# Nanobody variants against a bacterial EIIA domain

The target is the PTS EIIA type-2 domain of the multiphosphoryl transfer protein from Escherichia coli O157:H7. The site spans a helical face and neighbouring strands and loops, with both hydrophobic and charged side chains.

Target sequence: PLLALENIFVDQAFSNKEQAIQFLCGNLGVNGRTEHPFELEEDVWQREEIVTTGVGFGVAIPHTKSQWIRHSSISIARLAKPVDWQSEMGEVELVIMLTLGANEGMNHVKVFSQLARKLVNKNFRQSLFAAQDAQSILTLLETE

Starting nanobody (VHH): QVQLQESGGGLVQAGGSLRLSCTTSGFPFFGWVDSWFRQAPGEEREFVGEIRTRSGSTRYADSVKGRFTISRDNAKNTFYLQMNSLKTEDTAVYYCARALGAGFDTEDPDYYWPWGQGTQVTVSS

Predicted starting complex, target first:
Amino acid sequence: PLLALENIFVDQAFSNKEQAIQFLCGNLGVNGRTEHPFELEEDVWQREEIVTTGVGFGVAIPHTKSQWIRHSSISIARLAKPVDWQSEMGEVELVIMLTLGANEGMNHVKVFSQLARKLVNKNFRQSLFAAQDAQSILTLLETE
Amino acid sequence: QVQLQESGGGLVQAGGSLRLSCTTSGFPFFGWVDSWFRQAPGEEREFVGEIRTRSGSTRYADSVKGRFTISRDNAKNTFYLQMNSLKTEDTAVYYCARALGAGFDTEDPDYYWPWGQGTQVTVSS
């Protein structure tokens, strides 16, 4: 499944953007979503270095389509302290990383539009930042 | 409530020009990618071009390069498609759409939400 509890983290303390991306990609390796977490991370960086993925309101959406992901995955880290994302839209407190399989069907690319629909709603954003635990975040993302 | 609304479509002779507008409303201030697509009868929606709201950089489909220009007026929350040297094959319904977190490969309509309702452009010979 695209969403899994083991890929959602709350109150994570990272010193910088590099640590956040490395942590999430490494976690996908631990959970069997990739056999190549370092190569996956490189693909995320290739996309990130072209245009920073800080989108505003404390949110970043680093992403890639990668041959190194076995199953398309959403990984989430809500951060204990703001992290610089090298973005004119401000610091980041919520990282939503989208790693999509290069060989999977077109349905998984709809995650971008589905996420945009949710994120434009300020109550949804406030609920993500107020969530008590990873399960609450999972429930919010699964609610239409 | 977020909304995109196109205007400016119509009938124009080949070689002519037309300017489309897309007004955006109700959106939070995010780093959006604003795009134009078009759909001719019996065909799938086709990417025309985009403008990134943060940088102002633009990109166009090969079929319209040099003839079409996208611009944005941030004070009016409006972006435009200036179409010059129109050809009969440009006849289509034109749609505007938005996406977050644009990758380089944003020509797939499924990346985009929301969409305008479309405005008809008809180029007569």
């Amino acid at each position: 499944p695209l969403l899994a509890l083991e890929n959602i983290f709350v109150d994570q303390a990272f010193s910088n953007k590099e640590q956040a991306i490395q942590f999430l990609c490494g976690n996908l390796g631990v959970n069997g979503r990739t056999e190549h977490p370092f190569e996956l991370e490189e693909d995320v960086w290739q996309r990130e270095e072209i245009v920073t993925t800080g989108v505003g309101f404390g949110v970043a959406i680093p992403h890639t389509k990668s041959q190194w992901i076995r199953h398309s995955s959403i990984s989430i880290a809500r951060l204990a302290k703001p992290v610089d994302w090298q973005s004119e839209m401000g610091e980041v407190e919520l990282v939503i990383m989208l790693t999509l399989g290069a060989n999977e069907g077109m349905n998984h690319v709809k995650v971008f539009s589905q996420l945009a629909r949710k994120l434009v709603n300020k109550n949804f954003r406030q609920s993500l930042f107020a969530a008590q635990d990873a399960q609450s975040i999972l429930t919010l993302l699964e609610t239409e | 409530q977020v909304q995109l609304q196109e205007s400016g479509g119509g009938l124009v002779q080949a070689g002519g020009s037309l300017r489309l507008s897309c007004t955006t409303s109700g959106f939070p201030f995010f780093g959006w990618v604003d795009s134009w697509f078009r759909q001719a009868p019996g065909e799938e929606r086709e990417f025309v071009g985009e403008i990134r709201t943060r940088s102002g950089s633009t990109r166009y489909a090969d079929s319209v390069k040099g003839r079409f220009t996208i611009s944005r007026d941030n004070a009016k929350n409006t972006f435009y498609l200036q179409m010059n040297s129109l050809k009969t094959e440009d006849t289509a319904v034109y749609y505007c759409a938005r996406a977050l977190g644009a990758g380089f490969d944003t020509e797939d309509p499924d990346y985009y939400w929301p969409w305008g309702q479309g405005t008809q452009v008809t180029v007569s010979s």

All structures and outcomes here come from computer prediction rather than experiment. Numbering is sequential along each chain, not by an antibody scheme. Each step mutates the parent, meaning the best nanobody so far.

## Step 1: Positions 30 and 54

With Phe30 to Leu in CDR1 and Arg54 to Tyr in CDR2, the nanobody is predicted to bind more weakly. Phe30 lies against target Val55, Gly56, Phe57 and Leu119, whereas leucine meets Val120 in a shifted pose. Position 54 moves from target Met89 to Val51. Either mutation could cause the shift, and neither is kept.

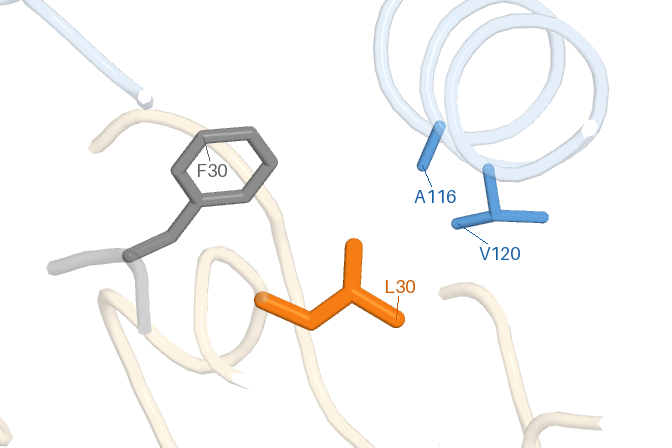
Phe30 to Leu near target Ala116 and Val120, with the old side chain gray, the new one orange and target residues blue. Only one of the repeated predictions is pictured each time, with dashes for its possible hydrogen bonds; only those that persist from model to model count as bonds in the text.

## Step 2: Positions 54 and 111

Arg54 to Val plus Tyr111 to Met in CDR3 gives a large predicted loss. The short valine only grazes target Glu88 and Met89. Methionine still reaches target Phe112 but loses the tyrosine's contact with Val109. Thinner packing at either place may be responsible, and the parent stays.

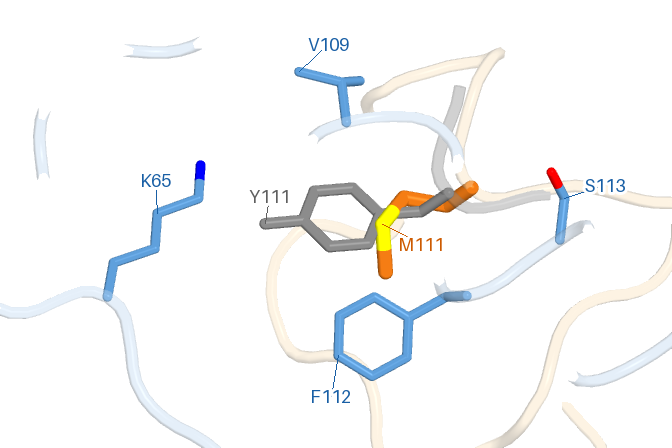
Tyr111 to Met beside target Val109 and Phe112.

## Step 3: Position 29

Phe29 to Asn in CDR1 slightly improves predicted binding and is carried forward. The ring rests on target Met89, which asparagine hardly reaches, while binder Ala102 gains a backbone hydrogen bond to target Arg47. The ring seems dispensable, though the local contacts don't explain the gain.

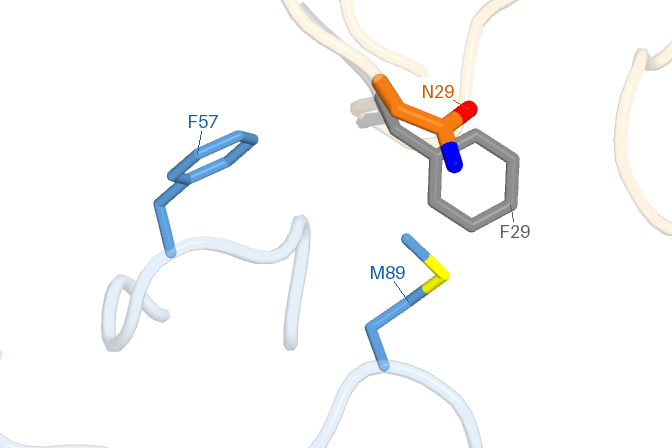
Phe29 to Asn near target Phe57 and Met89.

## Step 4: Positions 29, 110 and 113

Combining Asn29 to Tyr with Asp110 to Leu and Trp113 to Gln in CDR3 is expected to make a far weaker binder. In the parent, Asp110 touches target Lys110 and forms a backbone hydrogen bond to Ser113, while Trp113 covers target Ser113, Ala116, Arg117 and Val120. The variant cannot be placed reliably, so its contacts are unknown. It is dropped.

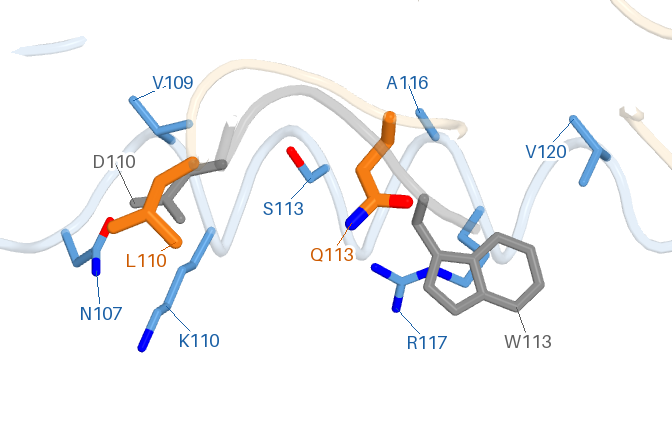
Trp113 to Gln and Asp110 to Leu, with target Lys110, Ser113, Arg117 and Val120.

## Step 5: Positions 100, 111 and 113

The predicted effect of Leu100 to Ile, Tyr111 to Trp and Trp113 to Val is strongly negative, so the parent stands. These CDR3 positions all meet the helical face in the parent, with binder Leu100 on target Ala116. Reshaping them may spoil that fit, but there is no trustworthy pose to inspect.

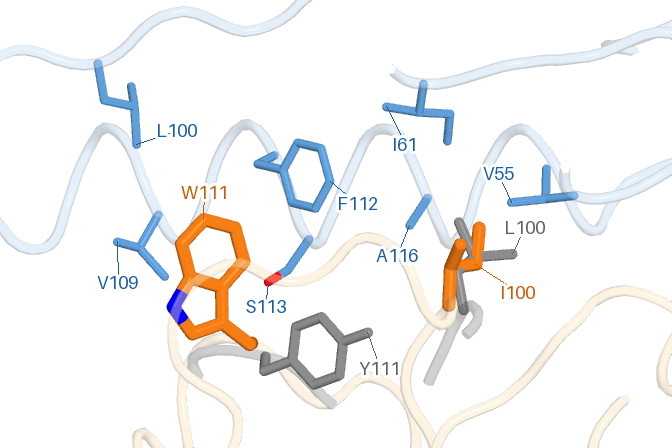
Tyr111 to Trp and Leu100 to Ile, with target Val109, Phe112 and Ala116.

## Step 6: Position 113

Trp113 to Gln alone sharply reduces predicted binding and is discarded. Again no dependable pose emerges. Glutamine presumably cannot replace the broad indole ring lying along the target helix from Ser113 to Val120. This mutation could account for the loss in step 4, although its companions there may also do harm.

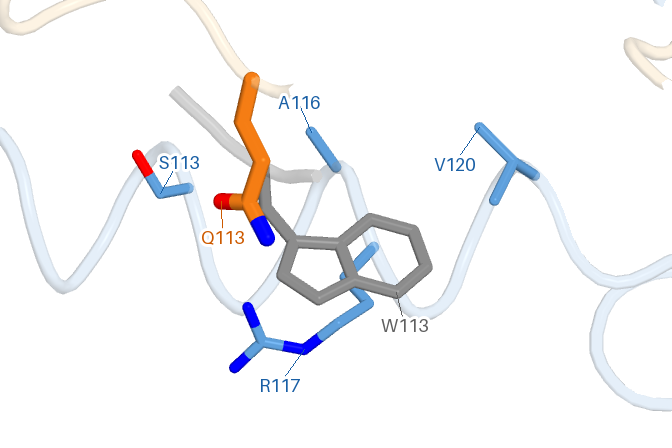
Trp113 to Gln, with target Ser113, Ala116, Arg117 and Val120.

## Step 7: Positions 54 and 103

With Arg54 to His and Gly103 to Ile in CDR3, the design is predicted to bind more tightly and becomes the parent. Histidine replaces arginine's salt bridge to target Glu88 with a hydrogen bond and packing, and still touches Met89. Isoleucine leans on target Phe112, which glycine only brushes. Either could supply the gain, which comes despite losing the hydrogen bond to target Arg47.

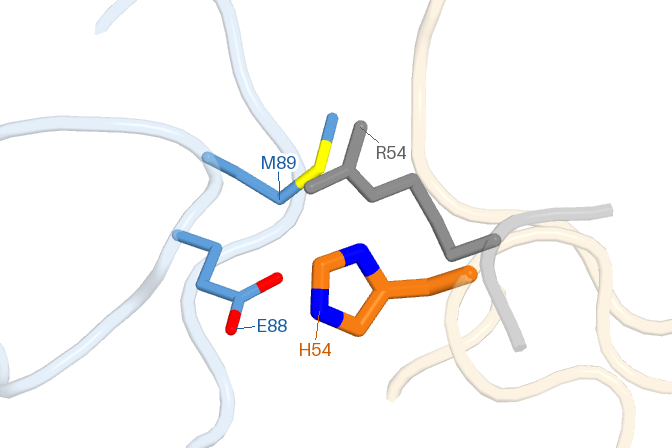
Arg54 to His beside target Glu88 and Met89.

## Step 8: Positions 54, 108 and 113

His54 to Asn, Asp108 to Tyr in CDR3 and Trp113 to Arg together bring a large predicted loss and are not kept. The variant's placement is uncertain. Given step 6, removing tryptophan from the target helix is the likeliest cause, though the other mutations may contribute.

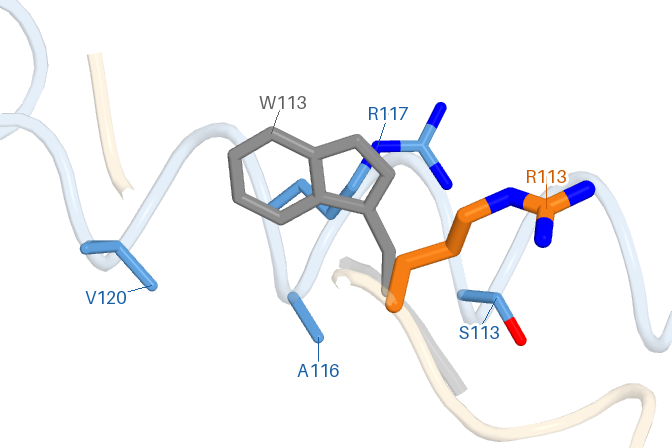
Trp113 to Arg, with target Ser113, Ala116, Arg117 and Val120.

## Step 9: Positions 29 and 31

Asn29 to Asp and Gly31 to Ala, both in CDR1, improve predicted binding and are carried forward. Position 29 stays at the fringe of the interface. Alanine preserves the backbone-to-backbone hydrogen bond with target Val55 and adds packing against Val55 and Met89, while binder Ala102 regains its bond to target Arg47. The added methyl plausibly suits this hydrophobic spot, but neither mutation is tested alone.

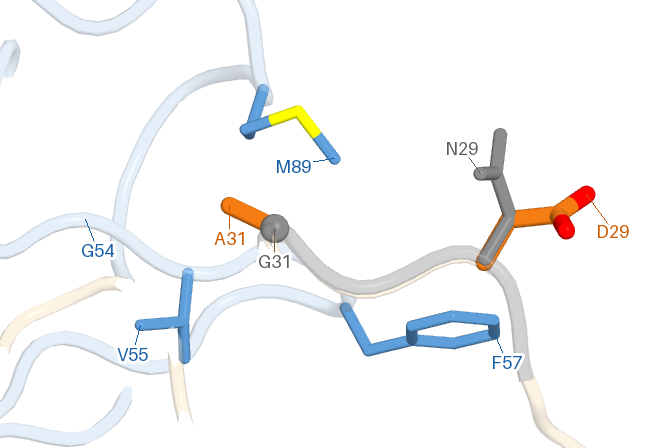
Gly31 to Ala and Asn29 to Asp near target Val55, Phe57 and Met89.

## Step 10: Position 54

His54 to Tyr leaves predicted binding essentially unchanged. Both rings rest on target Met89 in this comparison, and extra CDR3 contacts bring no clear benefit. Histidine stays. This tolerance hints that Phe30 to Leu drives the loss in step 1, albeit in a different parent.

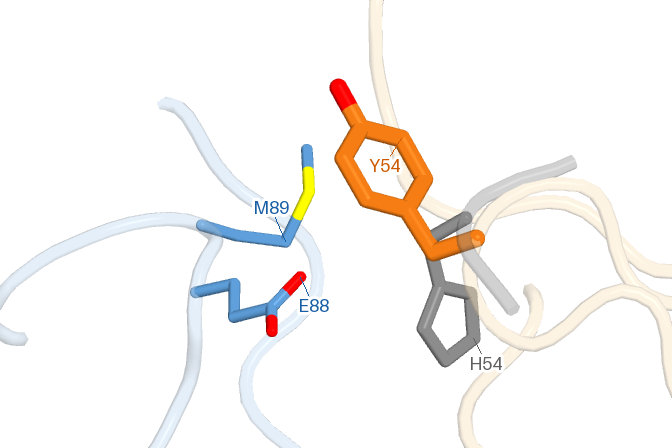
His54 to Tyr beside target Glu88 and Met89.

## Step 11: Positions 101, 103 and 108

Gly101 to Pro, Ile103 to Gly and Asp108 to Asn yield a slight predicted gain, making this the parent. Proline sits against target Val55 and may stiffen CDR3. The restored Gly103 trades packing on target Phe112 for a backbone hydrogen bond to His63, as binder Ala102 takes up the Phe112 contact. Position 108 exchanges a hydrogen bond to target Asn107 for contact with Val109. The contributions cannot be separated.

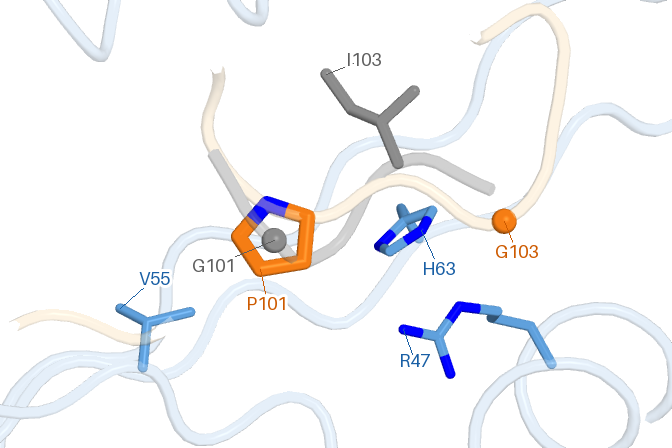
Ile103 to Gly and Gly101 to Pro near target Arg47, Val55 and His63.

## Step 12: Positions 32, 54 and 110

Trp32 to Phe in CDR1, His54 to Arg and Asp110 to Glu have a slightly negative predicted effect and are dropped. The smaller ring at 32 loses target Val120, arginine recovers its salt bridge to target Glu88, and glutamate reproduces aspartate's contacts. Lost packing at position 32 or 54 may explain the dip.

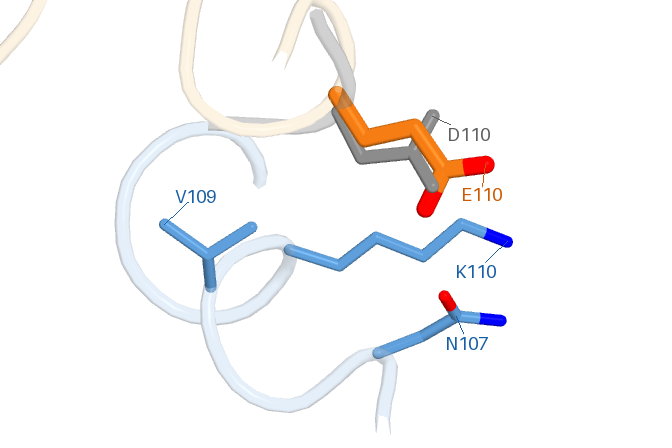
Asp110 to Glu near target Asn107, Val109 and Lys110.

## Step 13: Positions 30 and 101

With Phe30 to Met and Pro101 to Ile, the variant is expected to be a weaker binder, so the parent remains. Methionine retains target Val55 and Phe57 but loses Gly56, Leu119 and Arg125. Position 101 leaves target Val55 for Ile61, His63 and Phe112, and neighbouring CDR3 contacts rearrange. Either change could be costly.

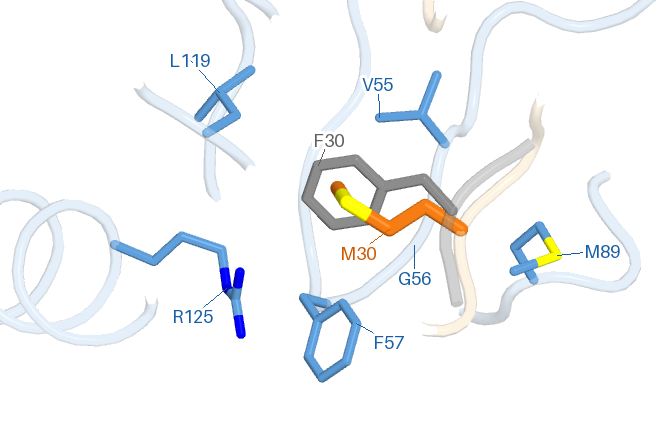
Phe30 to Met among target Val55, Phe57, Leu119 and Arg125.

## Step 14: Position 30

Phe30 to Met by itself leaves predicted binding about the same and is not adopted. Methionine sheds the same contacts as in step 13, apparently at little cost, perhaps because it still covers target Val55 and Phe57. The earlier loss therefore probably comes from Pro101 to Ile or from the combination.

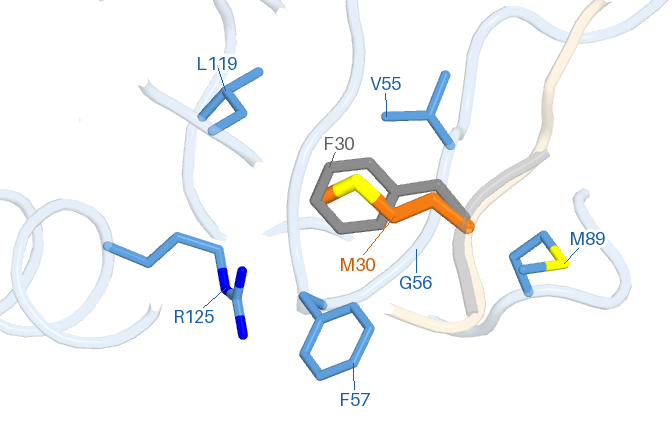
Phe30 to Met near target Val55, Gly56 and Phe57.

## What this target wants

The best design comes from step 11 and is predicted to bind far more tightly than the start, with a confidently modelled interface. It carries Phe29 to Asp, Gly31 to Ala, Arg54 to His, Gly101 to Pro and Asp108 to Asn.

Final sequence: QVQLQESGGGLVQAGGSLRLSCTTSGFPDFAWVDSWFRQAPGEEREFVGEIRTHSGSTRYADSVKGRFTISRDNAKNTFYLQMNSLKTEDTAVYYCARALPAGFDTENPDYYWPWGQGTQVTVSS

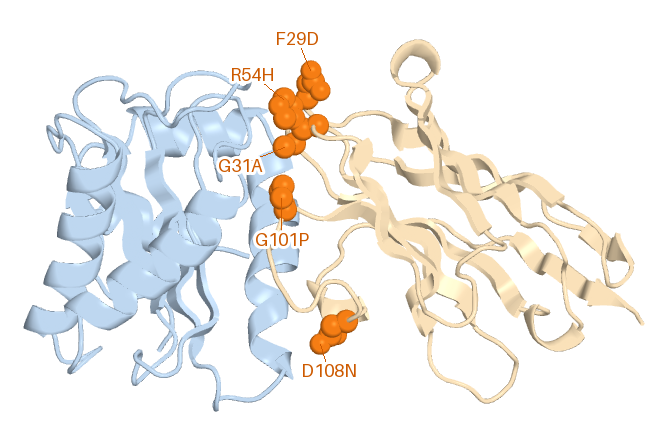
The final complex, with the target pale blue, the binder pale orange and side chains that differ from the start as orange spheres.

The predictions most clearly favor tryptophan at binder position 113, spread along the target helix. Nearby, binder Tyr111 and Phe104 cover target Val109 and Phe112, and binder Asp105 forms a salt bridge with target Lys65, though none of these three is tested alone.

Against the target's loops, they favor phenylalanine or methionine at binder position 30 and histidine or tyrosine at 54. Compact Ala31 and Pro101 appear to suit target Val55, with support only from combined mutations, while binder position 29 can be polar.

Above all, the predictions argue against replacing Trp113. With less certainty, they also disfavor leucine at 30, isoleucine at 101, and valine at 54 paired with methionine at 111.